# Antibody variants against a DUF1858 protein

The target was a DUF1858 domain-containing protein from Bacilli.

Target sequence: MDNVIDFTVPVFKVLEKFPEIKPLLVKAGFKPLTDPKMLNSVGRLVSLNQGAKKINVKPNDLAKQLEWNGYEVKGVTEA

Starting Fv, numbered sequentially along each chain: VH: QVQLVQSGAEVKKPGASVKVSCKAFGYTFTNYNIHWVRQAPGQGLEWVGWIRPKSGKTNYAQKFQGRVTMTRDTSISTAYMELSRLRSDDTAVYYCARALKRPNIIEIWGQGTMVTVSS VL: DIQMTQSPSSVSASVGDRVTIACRASESIATFLNWYQQRPGKAPQLLIYAASNLQSGVPSRFSGSGSGTDFTLTINSLQPEDFATYYCQQNFIAPYTFGGGTKLEIK

The predicted pose of the binder on its target:
């Protein structure tokens, strides 16, 4: 539970719980997260699943990167 | 008190395998990841990989991929690292270490196990 | 792989001195940088995590700073127990590489 990242909830809520993963997401291609206005607007509307698709990153590839950093993941929409 | 206790020193010939154990005390074994780090005599620290005891999932440094296997037995709160096809430059102290719950930061170290590979 | 370069490789200092140790990453690791102390014949111990946070039980004379690629460990008013080897480690992207170490010796 402590290290479980839910790919189905808004990115904003994920980063409230796990603020330290923001640099990992930016490295993966979530560059809009560097702009607080984007985080407070689009980030409240889109999940990690949805955001990954928008930037042409497979959610499973992002999930593997998070798992390599010690996180568990759930709700990833690609097999 | 939180503690990791490792198996005793090993002397091996080139080509053999070694399996080091790491028994956890004083905490819930399945809640924390276990890393393995080695240190050749007089040298620095080298990360080998980690295992998540709850699931058994592993992540190995590419240098060791194909030669290292990390496992665990949750019924006795013990992690294992097996290194095969040993060569002299595998001579090192091998540490197990527990990470914080998050992020994946090494916090508590075992006492180390000396593995000597010589002909 | 992310390379971690420590400098100096050794430093000689006296009790009471202020010592700084540098660590440079080959690419940005944000603040995913940890510092360990290893006394002779002992396992390493965590001093600082996430660049600047002191681990519980670590004396306040230890401090860490930096982000991106350049990081510093500072020891104010050295004590006899501080003579050890210090390692930085990045935990941004596996493999979680260590710096080469800095041996702090008594002058």
């Amino acid at each position: 539970m402590d290290n479980v990242i839910d790919f189905t909830v808004p990115v904003f809520k994920v980063l409230e719980k796990f603020p330290e993963i923001k640099p990992l997401l930016v490295k993966a291609g979530f560059k809009p997260l560097t702009d607080p206005k984007m985080l407070n607007s689009v980030g409240r509307l889109v999940s990690l699943n949805q955001g990954a698709k928008k930037i042409n990153v497979k959610p499973n590839d992002l999930a593997k990167q998070l798992e390599w950093n010690g996180y568990e993941v759930k709700g990833v929409t690609e097999a | 008190q939180v503690q990791l206790v490792q198996s005793g020193a090993e002397v091996k010939k080139p080509g053999a395998s070694v399996k080091v154990s790491c028994k956890a005390f004083g905490y819930t074994f399945t809640n924390y990841n276990i890393h393995w780090v080695r240190q050749a005599p007089g040298q620095g620290l080298e990360w080998v990989g980690w295992i998540r005891p709850k699931s058994g999932k592993t992540n190995y440094a590419q240098k060791f991929q194909g030669r290292v296997t990390m496992t665990r037995d949750t019924s006795i709160s013990t992690a294992y690292m097996e290194l095969s096809r040993l060569r002299s430059d595998d001579t090192a102290v091998y540490y197990c270490a527990r990470a914080l719950k998050r992020p994946n930061i090494i916090e508590i170290w075992g006492q180390g196990t000396m593995v000597t590979v010589s002909s | 792989d992310i390379q971690m370069t420590q400098s100096p490789s050794s430093v000689s200092a006296s009790v009471g001195d202020r010592v700084t140790i540098a660590c440079r990453a080959s690419e940005s690791i944000a603040t995913f940088l940890n510092w360990y102390q290893q006394r002779p014949g002992k396992a390493p111990q965590l001093l600082i995590y996430a660049a600047s946070n002191l681990q519980s039980g670590v004396p306040s004379r230890f401090s860490g700073s930096g982000s991106g690629t350049d990081f510093t460990l500072t020891i104010n008013s050295l004590q006899p127990e501080d003579f050890a080897t210090y390692y930085c480690q990045q935990n941004f992207i596996a493999p979680y590489t260590f710096g080469g170490g800095t041996k702090l010796e008594i002058k």

All structures and binding outcomes here were computed, and none was measured.

## Mutant 1

The starting Fv served as the template for heavy R102F, heavy P103R and light F92Y. Heavy Arg102 lay against target Asn3, Phe18 and Tyr71 and hydrogen-bonded to the Lys17 backbone, while heavy Pro103 grazed target Tyr71. Light Phe92 covered target Pro23, Leu24 and Lys27.

Predicted binding dropped, and the template stayed. No reliable pose emerged, though one plausible cost was that a phenylalanine side chain cannot donate arginine's hydrogen bond.

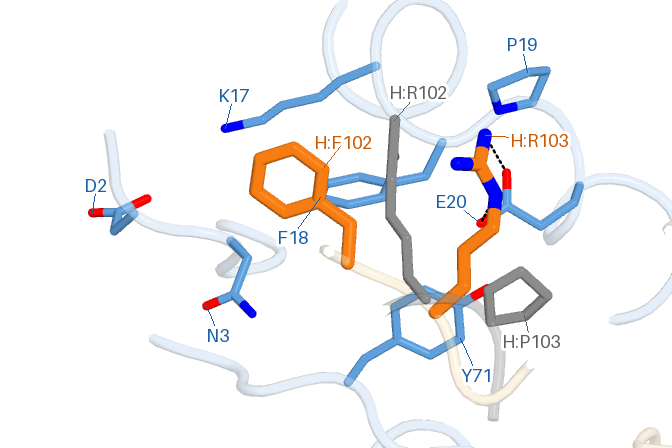
Heavy R102F and P103R near target Lys17, Phe18 and Tyr71, with old side chains gray, new ones orange and target residues blue. Throughout, dashed lines are the polar contacts of just the one model drawn; a bond that most other predictions lack is treated as absent in the text.

## Mutant 2

Heavy E107D was combined with light F32I and I93R. Heavy Glu107 had no lasting contact, light Phe32 rested on target Pro23 and Leu24, and light Ile93 on target Lys27.

Following these edits, the modelled complex was far less stable, and its geometry was uncertain. Removing a ring from a hydrophobic patch may have hurt, as may placing arginine beside a lysine.

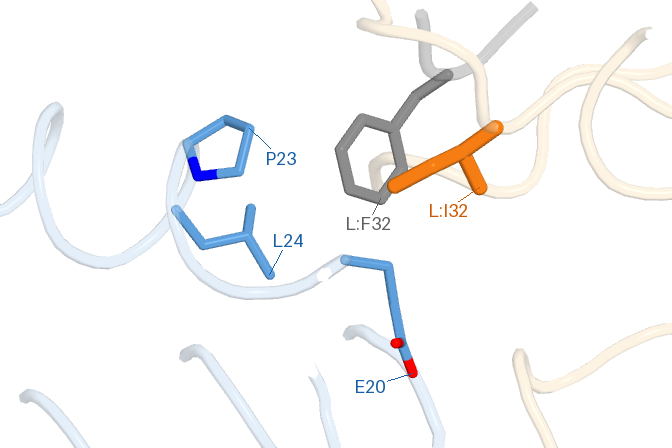
Light F32I beside target Glu20, Pro23 and Leu24.

## Mutant 3

Next came heavy N104E with light A30L and N91R. Heavy Asn104 sat against target Asn69 and Gly70, light Ala30 met target Pro23, and light Asn91 brushed target Asn69.

When introduced into the template, the edits severely impaired predicted binding. The antibody could not be placed with confidence; perhaps larger, charged side chains were hard to accommodate around target Asn69.

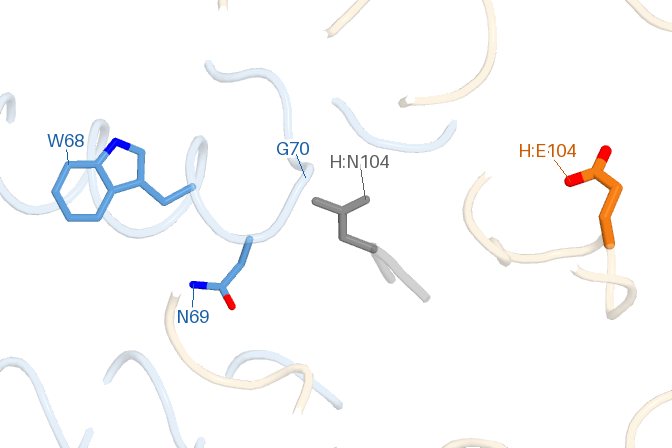
Heavy N104E laid onto the template's pose, with target Trp68, Asn69 and Gly70.

## Mutant 4

Heavy K101R, R102G and P103L rewrote the middle of CDR-H3. Heavy Arg102 reached target Asn3, Lys17, Phe18 and Tyr71, whereas its two neighbours only skimmed the surface.

Binding fell sharply in the model, leaving no dependable pose. Glycine was the likeliest culprit, since it removes a well-engaged side chain and loosens the loop, but it was not tested alone.

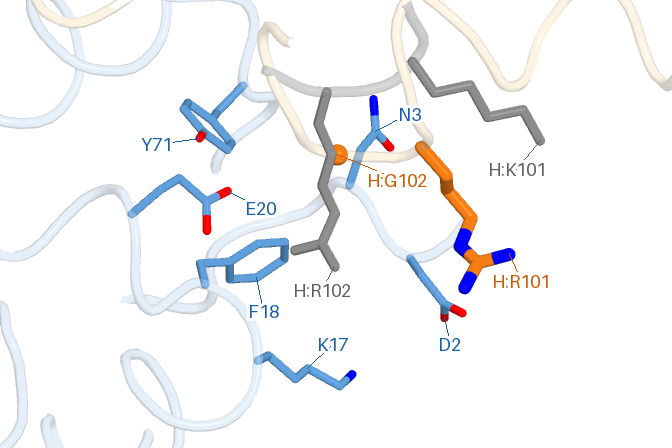
Heavy R102G and K101R near target Asp2, Asn3, Phe18 and Tyr71.

## Mutant 5

The single edit heavy N104Q added a methylene to the residue lying against target Asn69 and Gly70.

The predicted complex was more stable, and this mutant became the template. Curiously, heavy Gln104 itself hardly reached target Asn69. Heavy Asn59 gained a hydrogen bond to target Trp68 and light Ala94 packed against that residue, while heavy Trp50 and light Tyr96 lost contacts with it. Heavy Arg102 also met target Glu20. The benefit seemed indirect, a resettling of the interface.

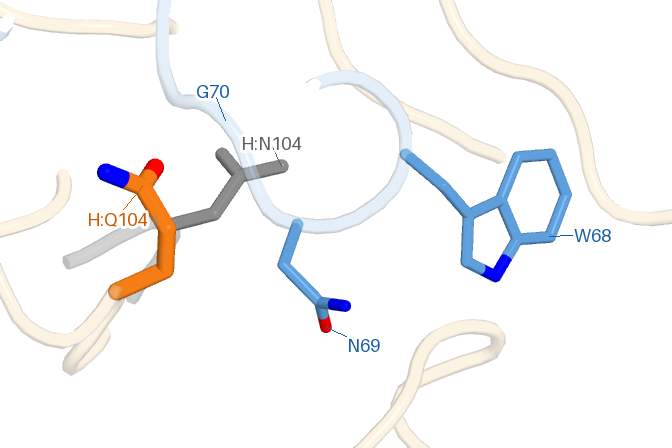
Heavy N104Q beside target Trp68, Asn69 and Gly70.

## Mutant 6

Heavy P103L replaced a proline that now rested on target Glu20.

The edit had essentially no effect on predicted binding and was not kept. The leucine touched target Glu20 and Tyr71 and made a main-chain hydrogen bond with Asn69, plausibly through the amide hydrogen that proline lacks. Losses elsewhere, including the bond from heavy Asn59 to target Trp68, may have offset this.

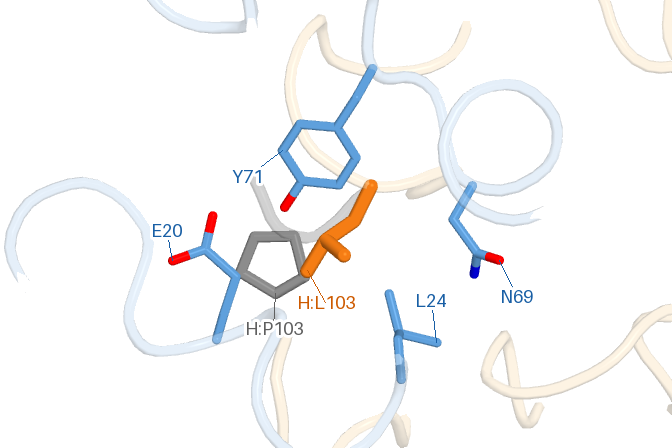
Heavy P103L among target Glu20, Leu24, Asn69 and Tyr71.

## Mutant 7

This mutant carried heavy R52Y, heavy R102N and light F92L. Heavy Arg52 formed a salt bridge with target Glu72 and bonded to the Gly70 backbone. Heavy Arg102 bonded to the backbone of target Asp2 and Lys17, and light Phe92 covered target Pro23, Leu24 and Lys27.

Computed binding dropped steeply, with no trustworthy pose. Removing both arginines probably sacrificed reach and charge suited to this rather acidic surface.

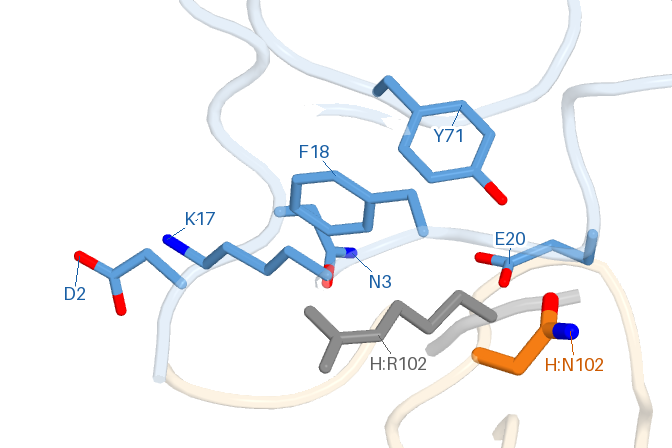
Heavy R102N near target Asp2, Lys17, Phe18 and Glu20.

## Mutant 8

Heavy P103L returned alongside heavy K101P and light A94P. Heavy Lys101 grazed target Met1 and Asp2, and heavy Pro103 touched target Glu20. Light Ala94 lay on target Trp68, its backbone bonding to that residue and Asn69.

Following these edits, the modelled complex was more stable, giving a new template. Heavy Pro101 settled against target Met1 and Asn3, heavy Leu103 repeated its contacts from mutant 6, and light Pro94 stayed on target Trp68 without the hydrogen bonds. Since the leucine alone had been neutral, one or both prolines presumably contributed, perhaps by stiffening their loops.

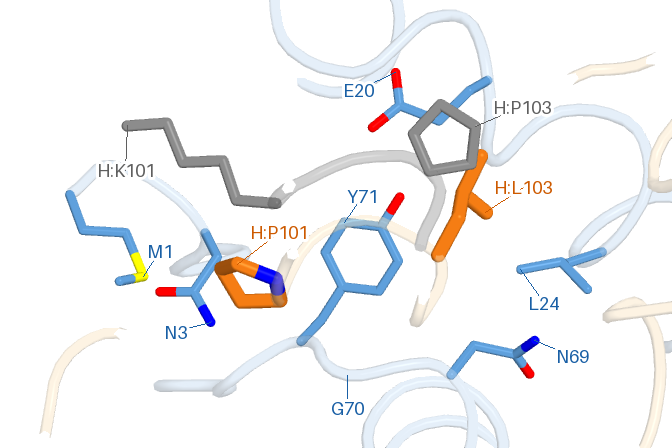
Heavy P103L and K101P with target Met1, Asn3, Glu20, Asn69 and Tyr71.

## Mutant 9

The edits were heavy S55D, heavy P101R and light A30S. Heavy Ser55 had no steady partner, heavy Pro101 lay on target Met1 and Asn3, and light Ala30 on target Pro23.

Together they impaired predicted binding. Heavy Asp55 remained unengaged and light Ser30 kept the alanine's contact. Heavy Arg101 hydrogen-bonded to target Asn3, but neither it nor heavy Tyr32 now packed against target Met1. That may explain the decline, along with a lost bond from heavy Arg52 to target Gly70.

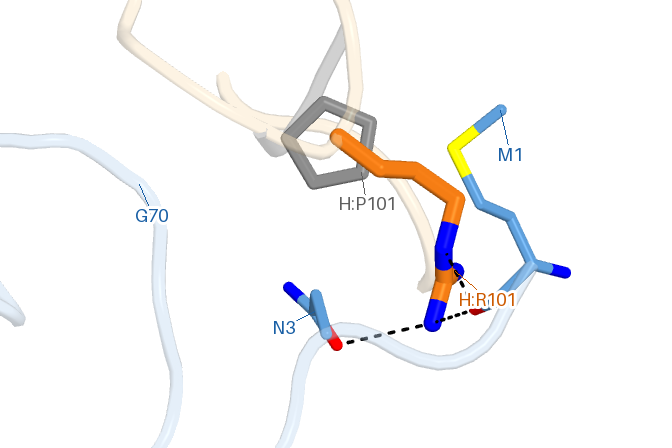
Heavy P101R near target Met1, Asn3 and Gly70.

## Mutant 10

Heavy W50F and P101H accompanied light I93E. Heavy Trp50 touched target Trp68 and bonded to its backbone, heavy Pro101 met target Met1 and Asn3, and light Ile93 leaned on target Lys27.

Binding weakened, according to the model, although light Glu93 formed a salt bridge with target Lys27. Heavy Phe50 lacked the indole's hydrogen bond, and heavy His101 missed target Asn3. Such losses apparently outweighed the new charge pair.

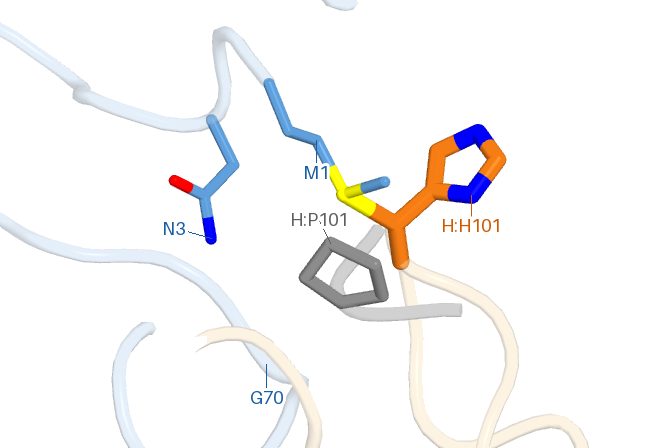
Heavy P101H near target Met1, Asn3 and Gly70.

## Mutant 11

Heavy Q104I, light F92N and light Y96E all changed partners of target Asn69. In addition, heavy Gln104 touched target Gly70, light Phe92 covered target Pro23, Leu24 and Lys27, and light Tyr96 bonded to the target Trp68 backbone.

The computed complex was much less stable afterwards, and its contacts could not be read reliably. Trading two aromatic rings for smaller polar groups probably stripped away central packing.

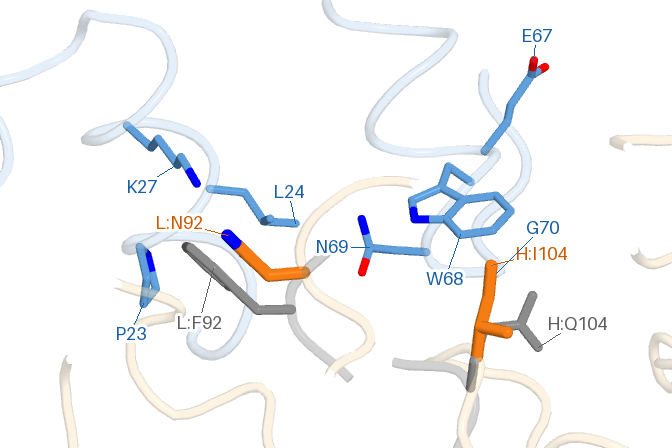
Heavy Q104I and light F92N with target Pro23, Leu24, Lys27 and Asn69.

## Mutant 12

Heavy K54D and N59D made CDR-H2 more acidic. Heavy Lys54 had just reached target Glu72, and heavy Asn59 rested on target Trp68.

In the template, the pair impaired predicted binding. Heavy Asp54 touched target Met1 but sat close to Glu72, while heavy Asp59 and Trp50 both lost hold of target Trp68. Charge repulsion and lost packing were each plausible causes.

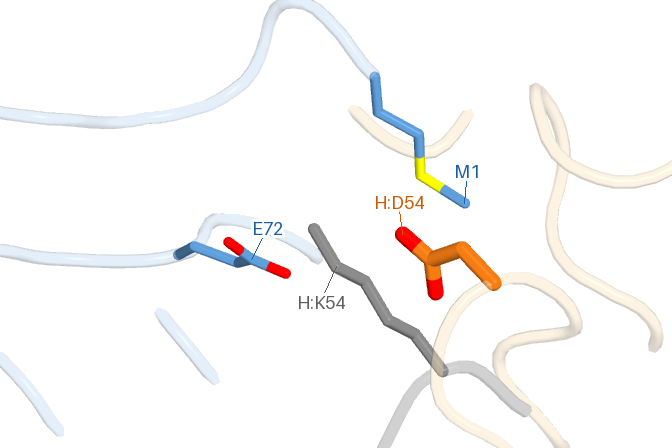
Heavy K54D with target Met1 and Glu72.

## Mutant 13

Heavy N31D was joined by light F92W and Y96F. Heavy Asn31 touched target Met1, light Phe92 covered target Pro23, Leu24 and Lys27, and light Tyr96 hydrogen-bonded to target Trp68 and Asn69.

Predicted binding rose, and all three edits entered the template. Light Trp92 covered the same patch with a larger ring, a possible source of the gain. Heavy Asp31 disengaged, and light Phe96 only brushed its partners. Heavy Gln104 picked up a bond to the target Trp68 backbone, perhaps compensating for the missing hydroxyl.

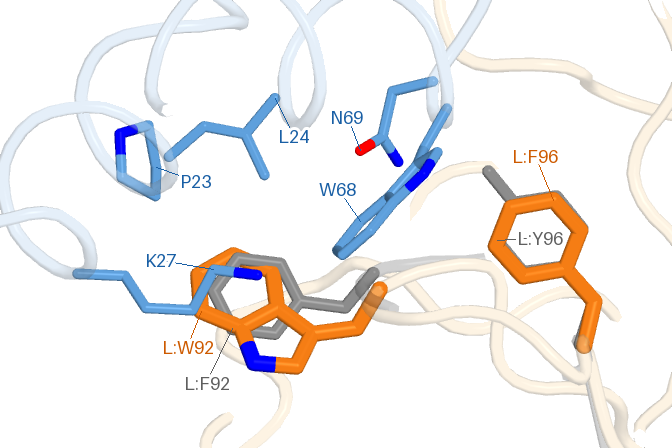
Light F92W and Y96F with target Pro23, Leu24, Lys27, Trp68 and Asn69.

## Mutant 14

Two reversions, heavy Q104N and light W92F, came with light I93Q. Heavy Gln104 lay along target Trp68 to Gly70, light Trp92 spanned target Pro23, Leu24 and Lys27, and light Ile93 grazed that lysine.

The modelled complex was about equally stable, so the template stayed. Heavy Asn104 added a main-chain bond with target Asn69, light Phe92 lost target Pro23, and light Gln93 remained marginal. Gain and loss may have cancelled.

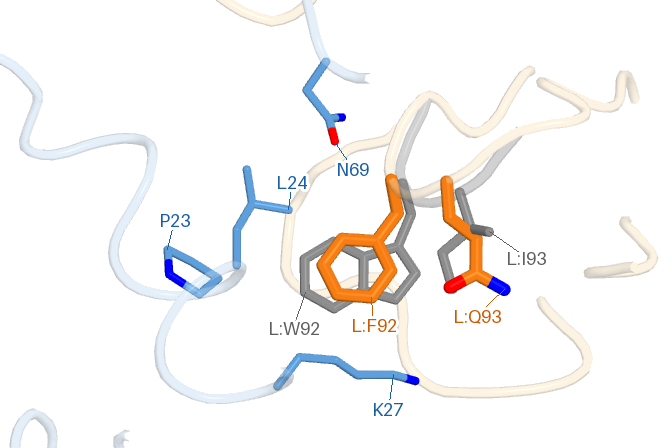
Light W92F and I93Q near target Pro23, Leu24 and Lys27.

## Mutant 15

Heavy Q104N and light I93Q were now made with light Trp92 retained. Again they replaced the glutamine along target Trp68 to Gly70 and the isoleucine near target Lys27.

These edits improved predicted binding and were carried forward. Heavy Asn104 bonded to the backbones of target Trp68 and Asn69, light Gln93 packed against target Trp68, and the heavy Leu103 backbone gained a bond to target Tyr71. Only light position 92 differed from mutant 14, so tryptophan was favored over phenylalanine here. The two edits themselves could not be separated, and mutant 5 suggested that the preferred amide at heavy 104 might depend on its neighbours.

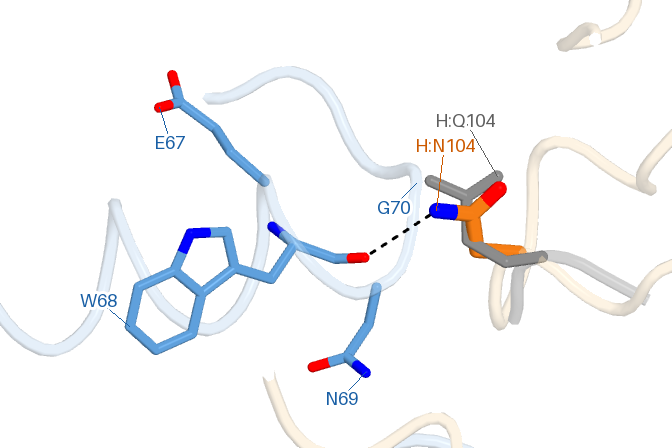
Heavy Q104N beside target Glu67, Trp68, Asn69 and Gly70.

## Mutant 16

The light chain received I29W, F32D and P94E. Light Ile29 skimmed target Lys27, light Phe32 lay on target Leu24 and Asn69, and light Pro94 on target Trp68.

Binding dropped in the model. Light Trp29 packed against target Lys27 and light Glu94 still met target Trp68, but light Asp32 made no lasting contact. A short carboxylate was probably a poor substitute for a ring beside leucine.

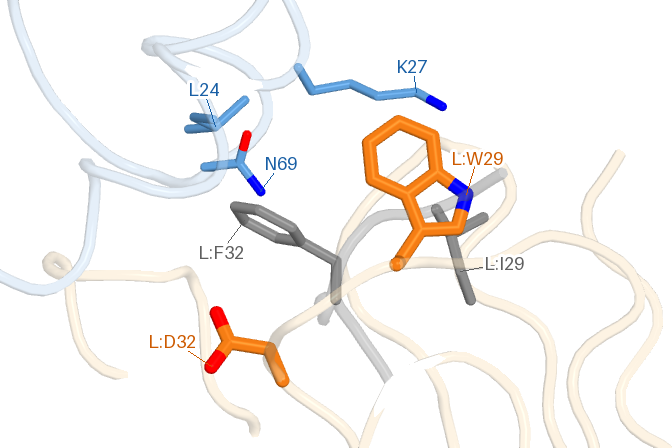
Light F32D and I29W near target Leu24, Lys27 and Asn69.

## Mutant 17

Heavy P101K, light W92F and light F96Y restored three starting residues. Heavy Pro101 touched target Met1 and Asn3, light Trp92 spanned target Leu24, Lys27 and Gln65, and light Phe96 met target Trp68.

Following the reversions, the predicted complex was far less stable. Light Tyr96 regained its bond to the target Trp68 backbone, but heavy Lys101 lost target Met1 and light Phe92 lost target Gln65. Reduced packing in both chains seemed the likely cause.

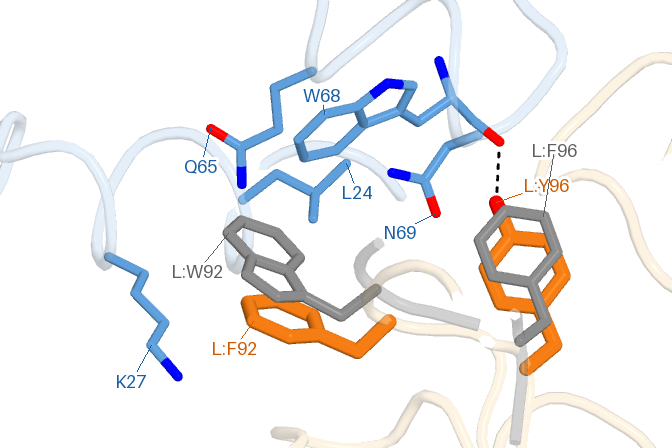
Light W92F and F96Y with target Leu24, Lys27, Gln65 and Trp68.

## Mutant 18

Heavy L103Y and light Q93F introduced two rings. Heavy Leu103 rested on target Glu20, its backbone bonding to target Asn69 and Tyr71, and light Gln93 lay on target Trp68.

The edits greatly impaired predicted binding. Both rings kept those packing partners, but the backbone bonds from heavy 103 disappeared, as did those from light Ser28 and Trp92 to target Lys27 and Gln65. The extra bulk may have held the loops away.

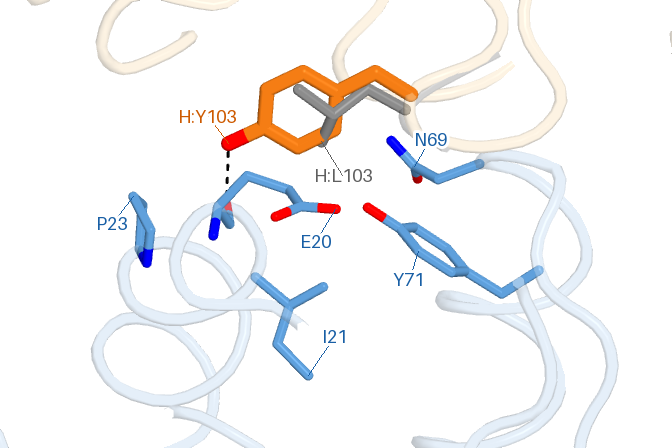
Heavy L103Y among target Glu20, Pro23, Asn69 and Tyr71.

## The top-ranked design

Mutant 15 ranked highest, with predicted binding far better than the start and a confidently modelled interface. It carried heavy N31D, K101P and P103L, and light F92W, I93Q, A94P and Y96F.

Its sequence: VH: QVQLVQSGAEVKKPGASVKVSCKAFGYTFTDYNIHWVRQAPGQGLEWVGWIRPKSGKTNYAQKFQGRVTMTRDTSISTAYMELSRLRSDDTAVYYCARALPRLNIIEIWGQGTMVTVSS VL: DIQMTQSPSSVSASVGDRVTIACRASESIATFLNWYQQRPGKAPQLLIYAASNLQSGVPSRFSGSGSGTDFTLTINSLQPEDFATYYCQQNWQPPFTFGGGTKLEIK

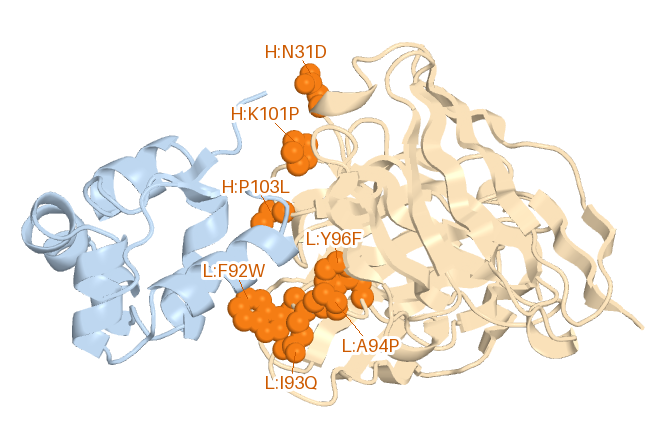
The whole final complex, with the target pale blue, the antibody pale orange and side chains differing from the start as orange spheres.

## What this target wants from a binder

The predictions favored aromatic cover for the target helix bearing Leu24 and Lys27, with phenylalanine at light 32 and tryptophan at light 92. Light Gln93, Pro94 and Phe96 gathered around target Trp68. In CDR-H3, they favored proline at heavy 101 against target Met1 and Asn3, and arginine at heavy 102 reaching target Lys17, Phe18, Glu20 and Tyr71. Leucine at heavy 103 and a neutral amide at heavy 104 suited hydrogen bonding to the backbone around target Asn69. In CDR-H2, heavy Arg52 bonded to the backbone of target Gly70 and Tyr71, while heavy Lys54 and Lys57 paired with target Glu72 and Glu67.

Mutants ranked lower when they removed heavy Arg102 or the rings at light 32 and 92, added acids to CDR-H2, or put bulky aromatics at heavy 103 and light 93. Most of these preferences came from combined edits, so they were less certain than the isolated preference for tryptophan over phenylalanine at light 92.